Scientist: The target is a putative bacterial pterin-4-alpha-carbinolamine dehydratase: MELSEKKCISCEGAGSALADEEVEAMLMQIPGWEVSGIRIERTFRLSNFVEAMKLANQIAEIAEQENHHPDLHISWGKVRVELSTHSVGGLSENDFIVAAKINKIWDREEHEQAI

The starting nanobody, numbered sequentially rather than by an antibody scheme, is: EVQLQESGGGLVQAGGSLRLSCAASGSDVSGDDMGWYRQAPGKQREVVAVILSSGRPFYVDSVKGRFTISRDNAKNTVYLQMNSLKPEDTAVYYCNVRLKAQGGLHEWGKGTLVTVSS

This is the structural model for those sequences.
């Protein structure tokens, strides 16, 4: 099952943070995301502030549906998204599931020539 | 600067096999993670298989037991052996490398078409 098709599980069921090789394999599934400390992040560039807010609201819908919420840093033409799992002090599969769903909405709004 | 070149695509009947190759040039990628992605008509690009720099493979469920990813670091090349092919495997297959020394930057090949007829 693709990451974008999975459902987040509760943090109580996550156990421990993902091992480094698991993180590496999952990063291959979410192009554009990079590790920064104990988080993964991606910066999305847009044409103006209204488009940045539109993306932020789409991300909010995903986060509420999955009950797993990123930190968002919104400015003119830019949304930086940061994901981590506080209960494990690092990264869990939930971080990658949300990242993959964000990528899916981003790619869907781009034409076929994306990447 | 890394460049990726896929080869080995073509037309094959269902149940058949193909082997894809992806040669990297411009730098040694033996220390980086590599993978195969595909994009079917009308669908978004999806990951198929990943091979880490350690040689450890990972597969999506739909291809487990049918596809095998491998790498030959001496040739700077990654392979995808595709067995028991199904019409739903029809797609353009892309090679990818995640360049660890460049902050995890992904570089993509141009793709090779695989068509599986029923």
């Amino acid at each position: 099952m693709e990451l974008s098709e999975k459902k987040c599980i509760s943090c109580e069921g996550a156990g421990s943070a993902l091992a480094d090789e698991e993180v590496e394999a999952m990063l291959m599934q979410i192009p554009g995301w990079e590790v920064s400390g104990i988080r993964i992040e991606r910066t999305f560039r847009l044409s103006n502030f209204v488009e940045a807010m539109k993306l932020a609201n789409q991300i909010a819908e995903i986060a509420e549906q999955e009950n797993h919420h990123p930190d968002l840093h919104i400015s003119w033409g830019k949304v930086r998204v940061e994901l981590s799992t506080h209960s494990v002090g690092g990264l869990s599969e939930n971080d990658f599931i949300v990242a993959a769903k964000i990528n899916k909405i981003w790619d869907r709004e781009e034409h076929e020539q994306a990447i | 600067e890394v460049q990726l070149q896929e080869s080995g695509g073509g037309l094959v009947q269902a149940g058949g096999s193909l082997r894809l190759s992806c040669a990297a040039s411009g730098s040694d990628v033996s220390g980086d993670d590599m993978g195969w992605y595909r994009q079917a008509p009308g669908k978004q690009r999806e990951v198929v298989a990943v091979i880490l720099s350690s040689g450890r493979p990972f597969y999506v469920d739909s291809v487990k037991g049918r596809f095998t990813i491998s790498r030959d670091n001496a040739k700077n090349t990654v392979y995808l052996q595709m067995n028991s092919l199904k019409p739903e495997d029809t797609a353009v297959y892309y090679c990818n490398v995640r360049l660890k020394a460049q902050g995890g930057l992904h570089e993509w090949g141009k793709g090779t078409l695989v068509t599986v007829s029923s």

Where do they meet?

Colleague: Mainly along the target's helix from E21 to Q29 and the loop containing P31. The binder's D33, Y37, V50, R98 and H106 surround target M28, while its R56 and K100 form salt bridges with target E21 and E24. All structures and outcomes here are computed, with no affinity measured.

Scientist: The first round is V50->L + R56->Y + R98->L, spanning CDR2 and CDR3. What happens?

Colleague: Predicted binding is sharply reduced, and no reliable complex emerges. The substitutions disturb two contacts with target M28 and remove the bridge to E21, so blame can't be assigned.

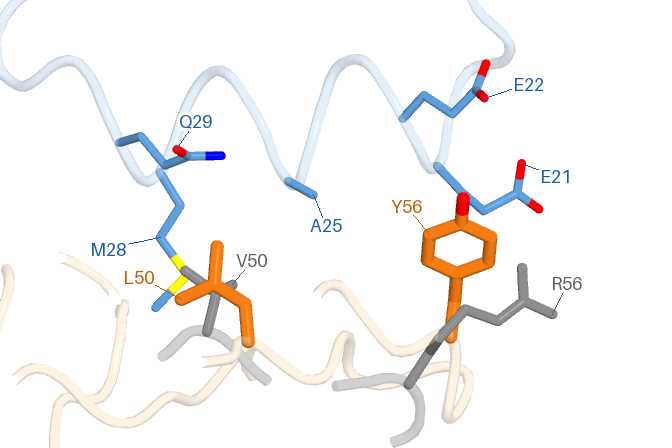
V50->L and R56->Y near target E21, A25 and M28, with old side chains gray, new ones orange and target residues blue. In every panel, a dashed line is a polar contact in that particular model; the text follows the consensus of the predictions, so the two can differ.

Scientist: What about L52->N + R56->N + N96->W?

Colleague: It scores far below the start, with no dependable pose. Binder L52 loses the hydrophobic side chain that lay across target E21, E24 and A25, and position 96 gains bulk near M28. Either could matter.

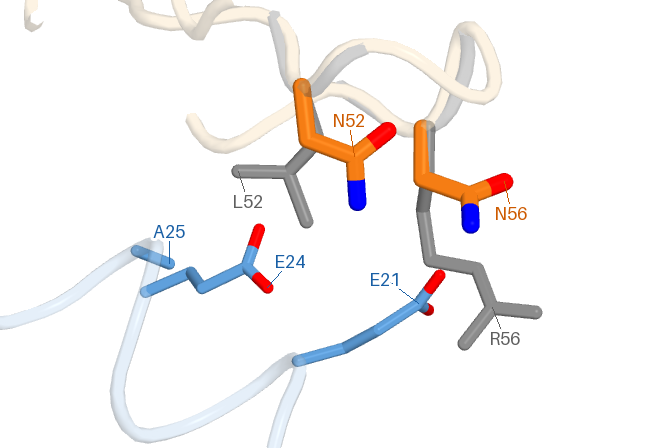
L52->N and R56->N beside target E21, E24 and A25.

Scientist: And F58->I + R98->E + G103->Q?

Colleague: That is expected to hurt badly, leaving the placement uncertain. Binder F58 rested on target A25, and R98 on L27 and M28. Glutamate may also be unwelcome on this acidic surface.

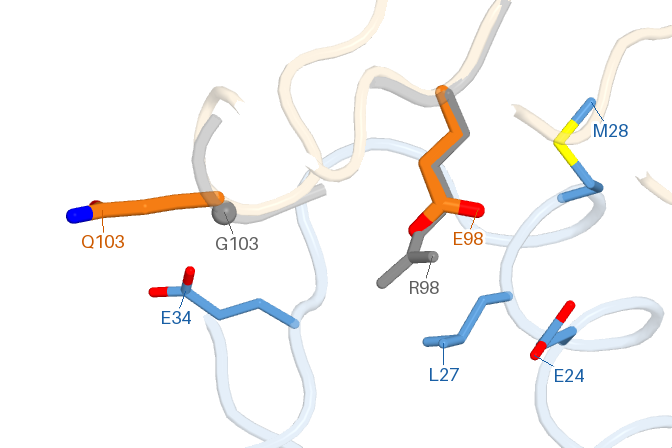
R98->E and G103->Q with target E24, L27, M28 and E34.

Scientist: How does R98->Q fare alone?

Colleague: It underperforms heavily in silico, with no convincing docking. Arginine's long side chain lies along target L27 and M28, and I infer that the shorter, neutral glutamine can't replace it.

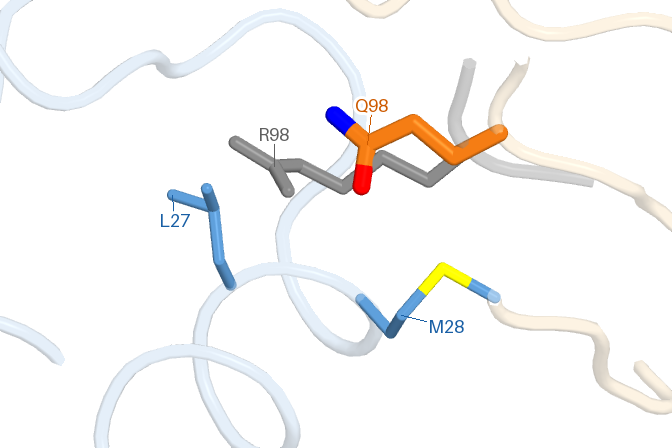
R98->Q beside target L27 and M28.

Scientist: Take G35->L in CDR1 + S54->L in CDR2.

Colleague: Predicted binding falls steeply and the pose becomes unreliable. Leucine can't keep binder S54's hydrogen bond to target E21, and position 35, which only grazed M28, gains a sizeable side chain.

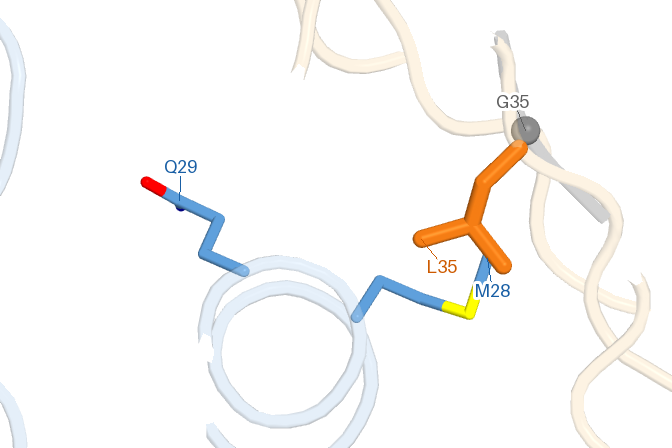
G35->L near target M28 and Q29.

Scientist: And G35->V by itself?

Colleague: It also scores far below the start, without a settled pose. Glycine contributes little contact, but it may leave room for target M28 or preserve the binder's local shape.

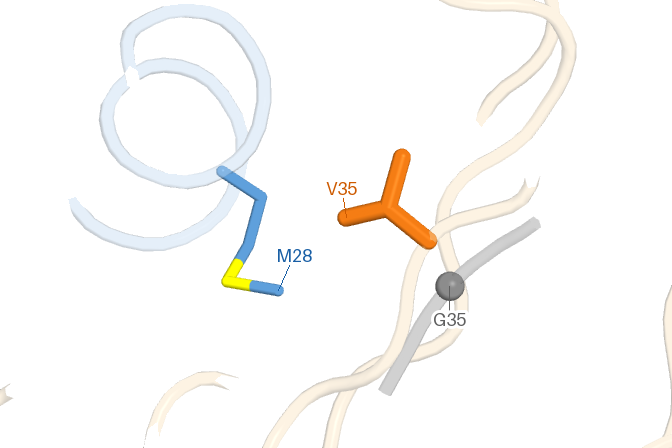
G35->V beside target M28.

Scientist: What does R56->S do?

Colleague: Predicted binding is essentially unchanged. Serine trades the salt bridge with target E21 for a hydrogen bond, so the charge seems dispensable. The start remains the current lead.

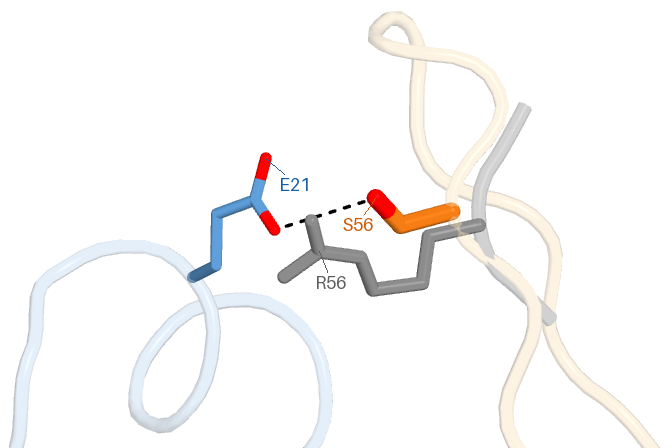
R56->S beside target E21.

Scientist: Now V50->L + L52->T + R56->K, all in CDR2.

Colleague: These are expected to hurt greatly, and no trustworthy pose results. Lysine keeps the charge, so I suspect the reshaped packing against target A25 and M28, though nothing isolates it.

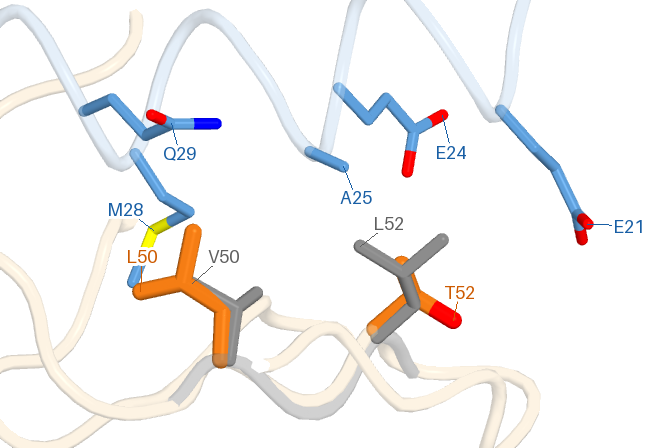
L52->T and V50->L with target E21, E24, A25 and M28.

Scientist: What about K100->Y in CDR3?

Colleague: Predicted binding is greatly reduced, with the binder's position unresolved. Tyrosine can't form lysine's bridge to target E24. That charge may have offset the repulsion between E24 and binder D33.

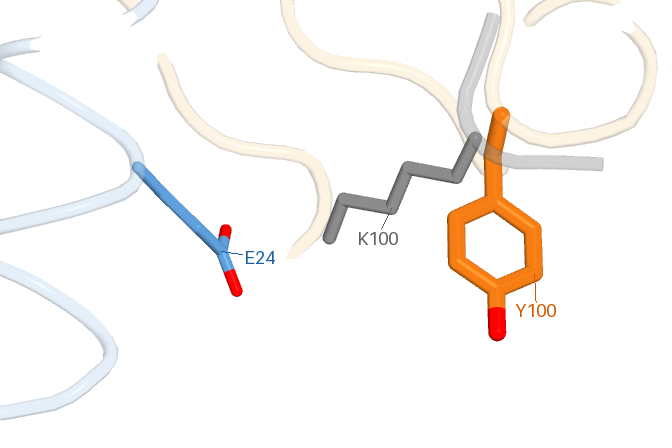
K100->Y beside target E24.

Scientist: And G35->R + F58->Y + G103->R?

Colleague: It underperforms by a wide margin in silico and has no credible pose. Since valine alone is disruptive at binder position 35, arginine there, near target M28, is the likeliest cause.

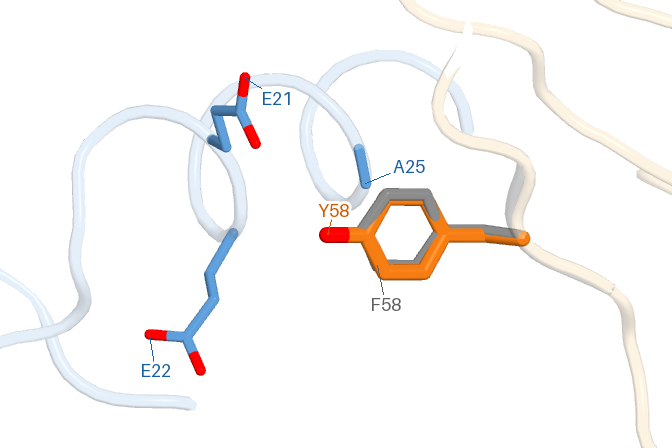
F58->Y near target E21, E22 and A25.

Scientist: How about D33->N in CDR1 + H106->F in CDR3?

Colleague: Predicted binding is greatly improved, making this the current lead. Asparagine hydrogen-bonds to target E24 where aspartate faced a like charge. Phenylalanine covers target M28 and P31 as histidine did, but is more hydrophobic. Binder K100's bridge disappears, so it isn't always needed. The pairing doesn't reveal which substitution counts more.

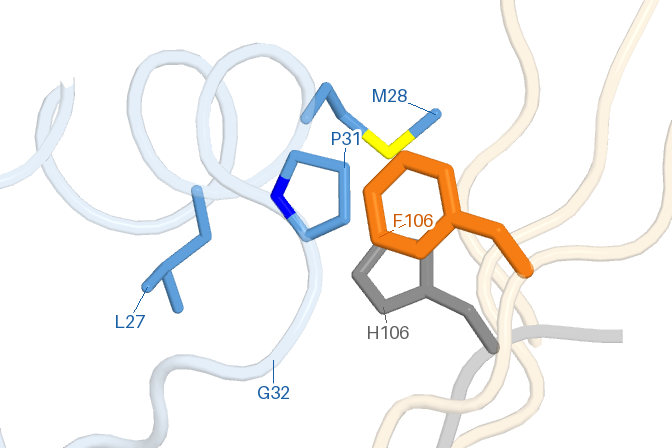
H106->F with target L27, M28, P31 and G32.

Scientist: On that background, V50->Y?

Colleague: It scores above the current lead and replaces it. Valine only touched target A25 and M28. Tyrosine keeps both, reaches Q29, and hydrogen-bonds to Q29 and the backbone of A25, which plausibly explains the gain. Framework Q44 also settles against target K104 and R108.

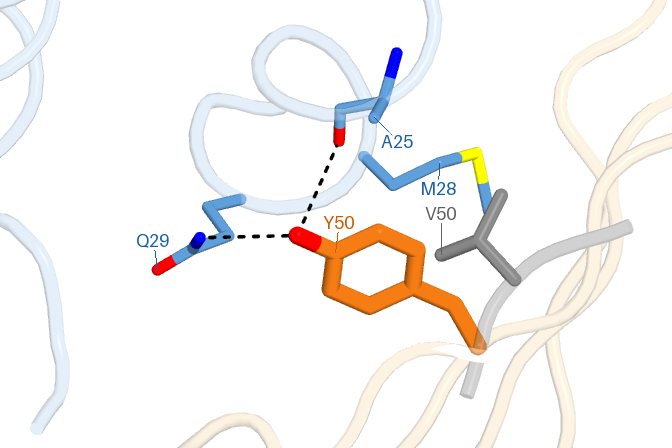
V50->Y with target A25, M28 and Q29.

Scientist: Next is F58->Y + N96->V + G103->R.

Colleague: This outperforms the current lead in silico, and all three are kept. Their own contacts don't explain why: Y58 still rests on target A25, while V96 and R103 just brush M28 and E34. Binder R98 does gain a hydrogen bond to target W33's backbone.

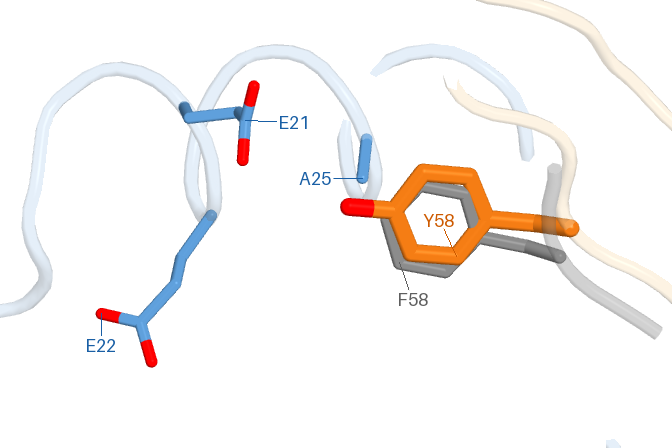
F58->Y beside target E21, E22 and A25.

Scientist: What follows from N33->M + Y50->L + F106->W?

Colleague: Predicted binding is strongly reduced, and the binder docks differently. Positions 33 and 50 lose their hydrogen bonds, and tryptophan leaves target M28 and P31, scarcely reaching E24. No single substitution can be blamed.

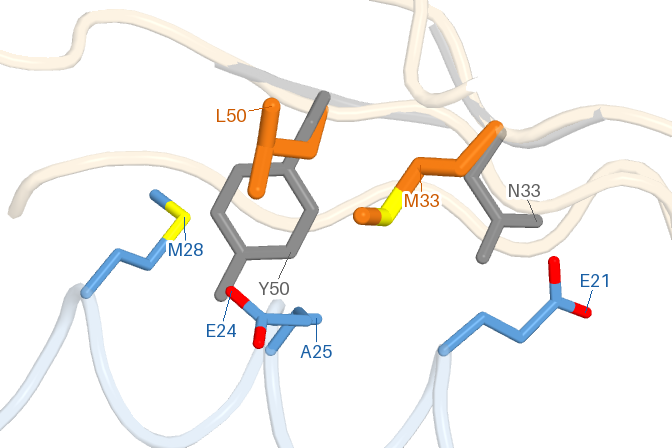
Y50->L and N33->M with target E21, E24, A25 and M28, the old binder laid onto the new pose.

Scientist: And reverting F106->H alone?

Colleague: That is expected to hurt. Histidine holds target P31 but loses M28, suggesting that the nonpolar ring bridges the two better.

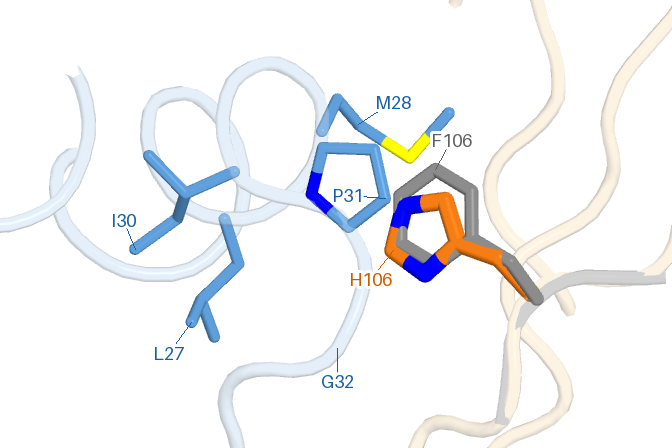
F106->H near target M28, P31 and G32.

Scientist: And reverting N33->D?

Colleague: It scores about level with the current lead, which stays. Aspartate again faces target E24's charge, and binder R98 loses its backbone hydrogen bond, at no evident cost. So F106 probably supplied more of the pair's earlier gain.

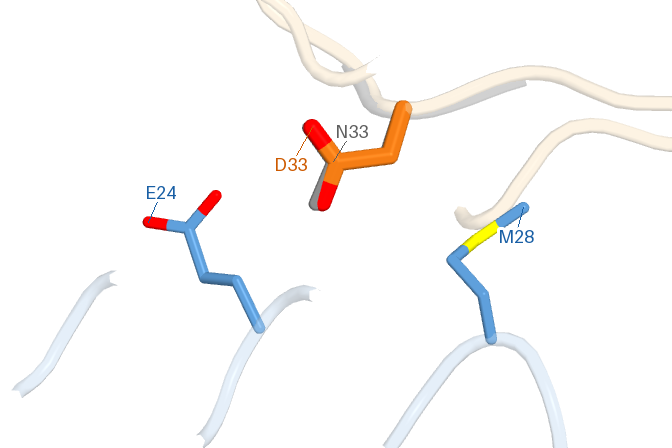
N33->D beside target E24 and M28.

Scientist: What about Y50->V + R56->S + R103->G?

Colleague: Predicted binding is reduced. Valine retains only target M28, giving up both hydrogen bonds. Serine still bonds to E21, and position 103 remains marginal, so the single substitutions point toward losing Y50 as the cause.

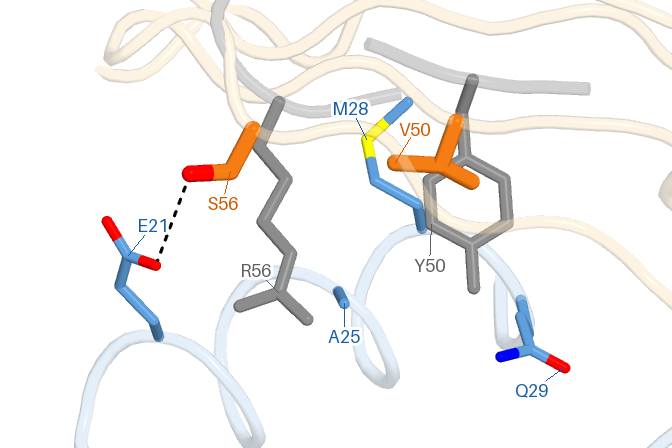
Y50->V and R56->S with target E21, A25, M28 and Q29.

Scientist: How does R98->Y + R103->V do?

Colleague: It scores below the current lead. Tyrosine keeps the packing on target L27 and M28 but not the bond to W33's backbone, while V103 hardly meets E34. Losing two positive charges might matter, especially as N33->D lost that bond harmlessly.

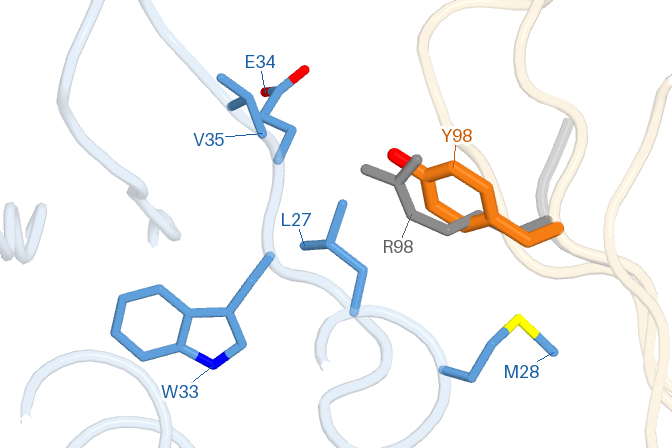
R98->Y with target L27, M28 and W33.

Scientist: And R56->Y + F106->V?

Colleague: It underperforms severely in silico. Y56 gives up target E21 without finding a stable partner, and the small valine reaches P31 but not M28. Framework Y37 also slips off P31. Both substitutions may contribute.

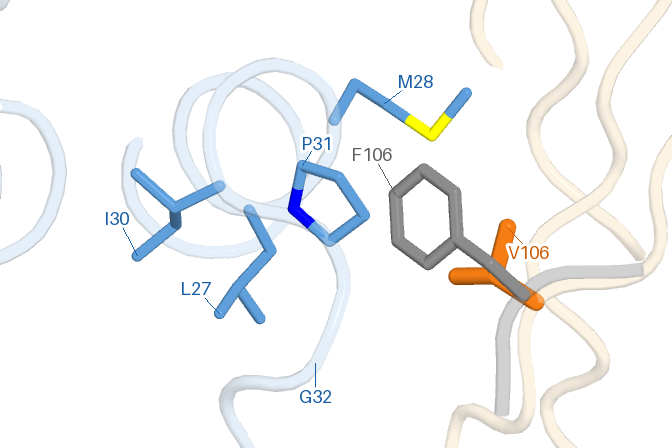
F106->V near target L27, M28 and P31.

Scientist: Which design comes out best overall?

Colleague: The one carrying D33->N + V50->Y + F58->Y + N96->V + G103->R + H106->F. It scores far above the start, with a confidently modelled interface: EVQLQESGGGLVQAGGSLRLSCAASGSDVSGDNMGWYRQAPGKQREVVAYILSSGRPYYVDSVKGRFTISRDNAKNTVYLQMNSLKPEDTAVYYCVVRLKAQRGLFEWGKGTLVTVSS

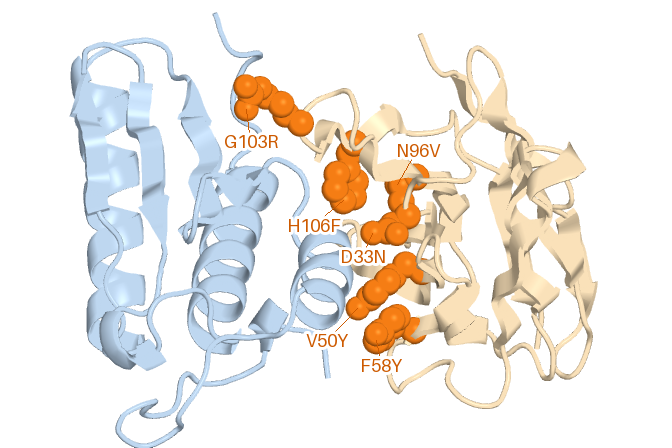
The final complex, target pale blue and binder pale orange, with side chains that differ from the start as orange spheres.

Scientist: So what does this target want from a binder?

Colleague: The predictions favor enclosing target M28 and bonding to the polar groups around it. On the binder, that means phenylalanine at 106 spanning M28 and P31, tyrosine at 50 bonding to A25 and Q29, and arginine at 98 lying along L27 and M28. Framework Y37 and Q44 add hydrogen bonds to the target's backbone, and L52 and Y58 cover A25, though none is tested alone.

The acidic edge seems more forgiving: binder position 56 accepts arginine or serine opposite E21, and 33 accepts asparagine or aspartate opposite E24 in the improved design. The predictions argue against enlarging G35, putting glutamine at 98, or placing a smaller or more polar residue at 106, and against tyrosine at 100, at least in the starting design.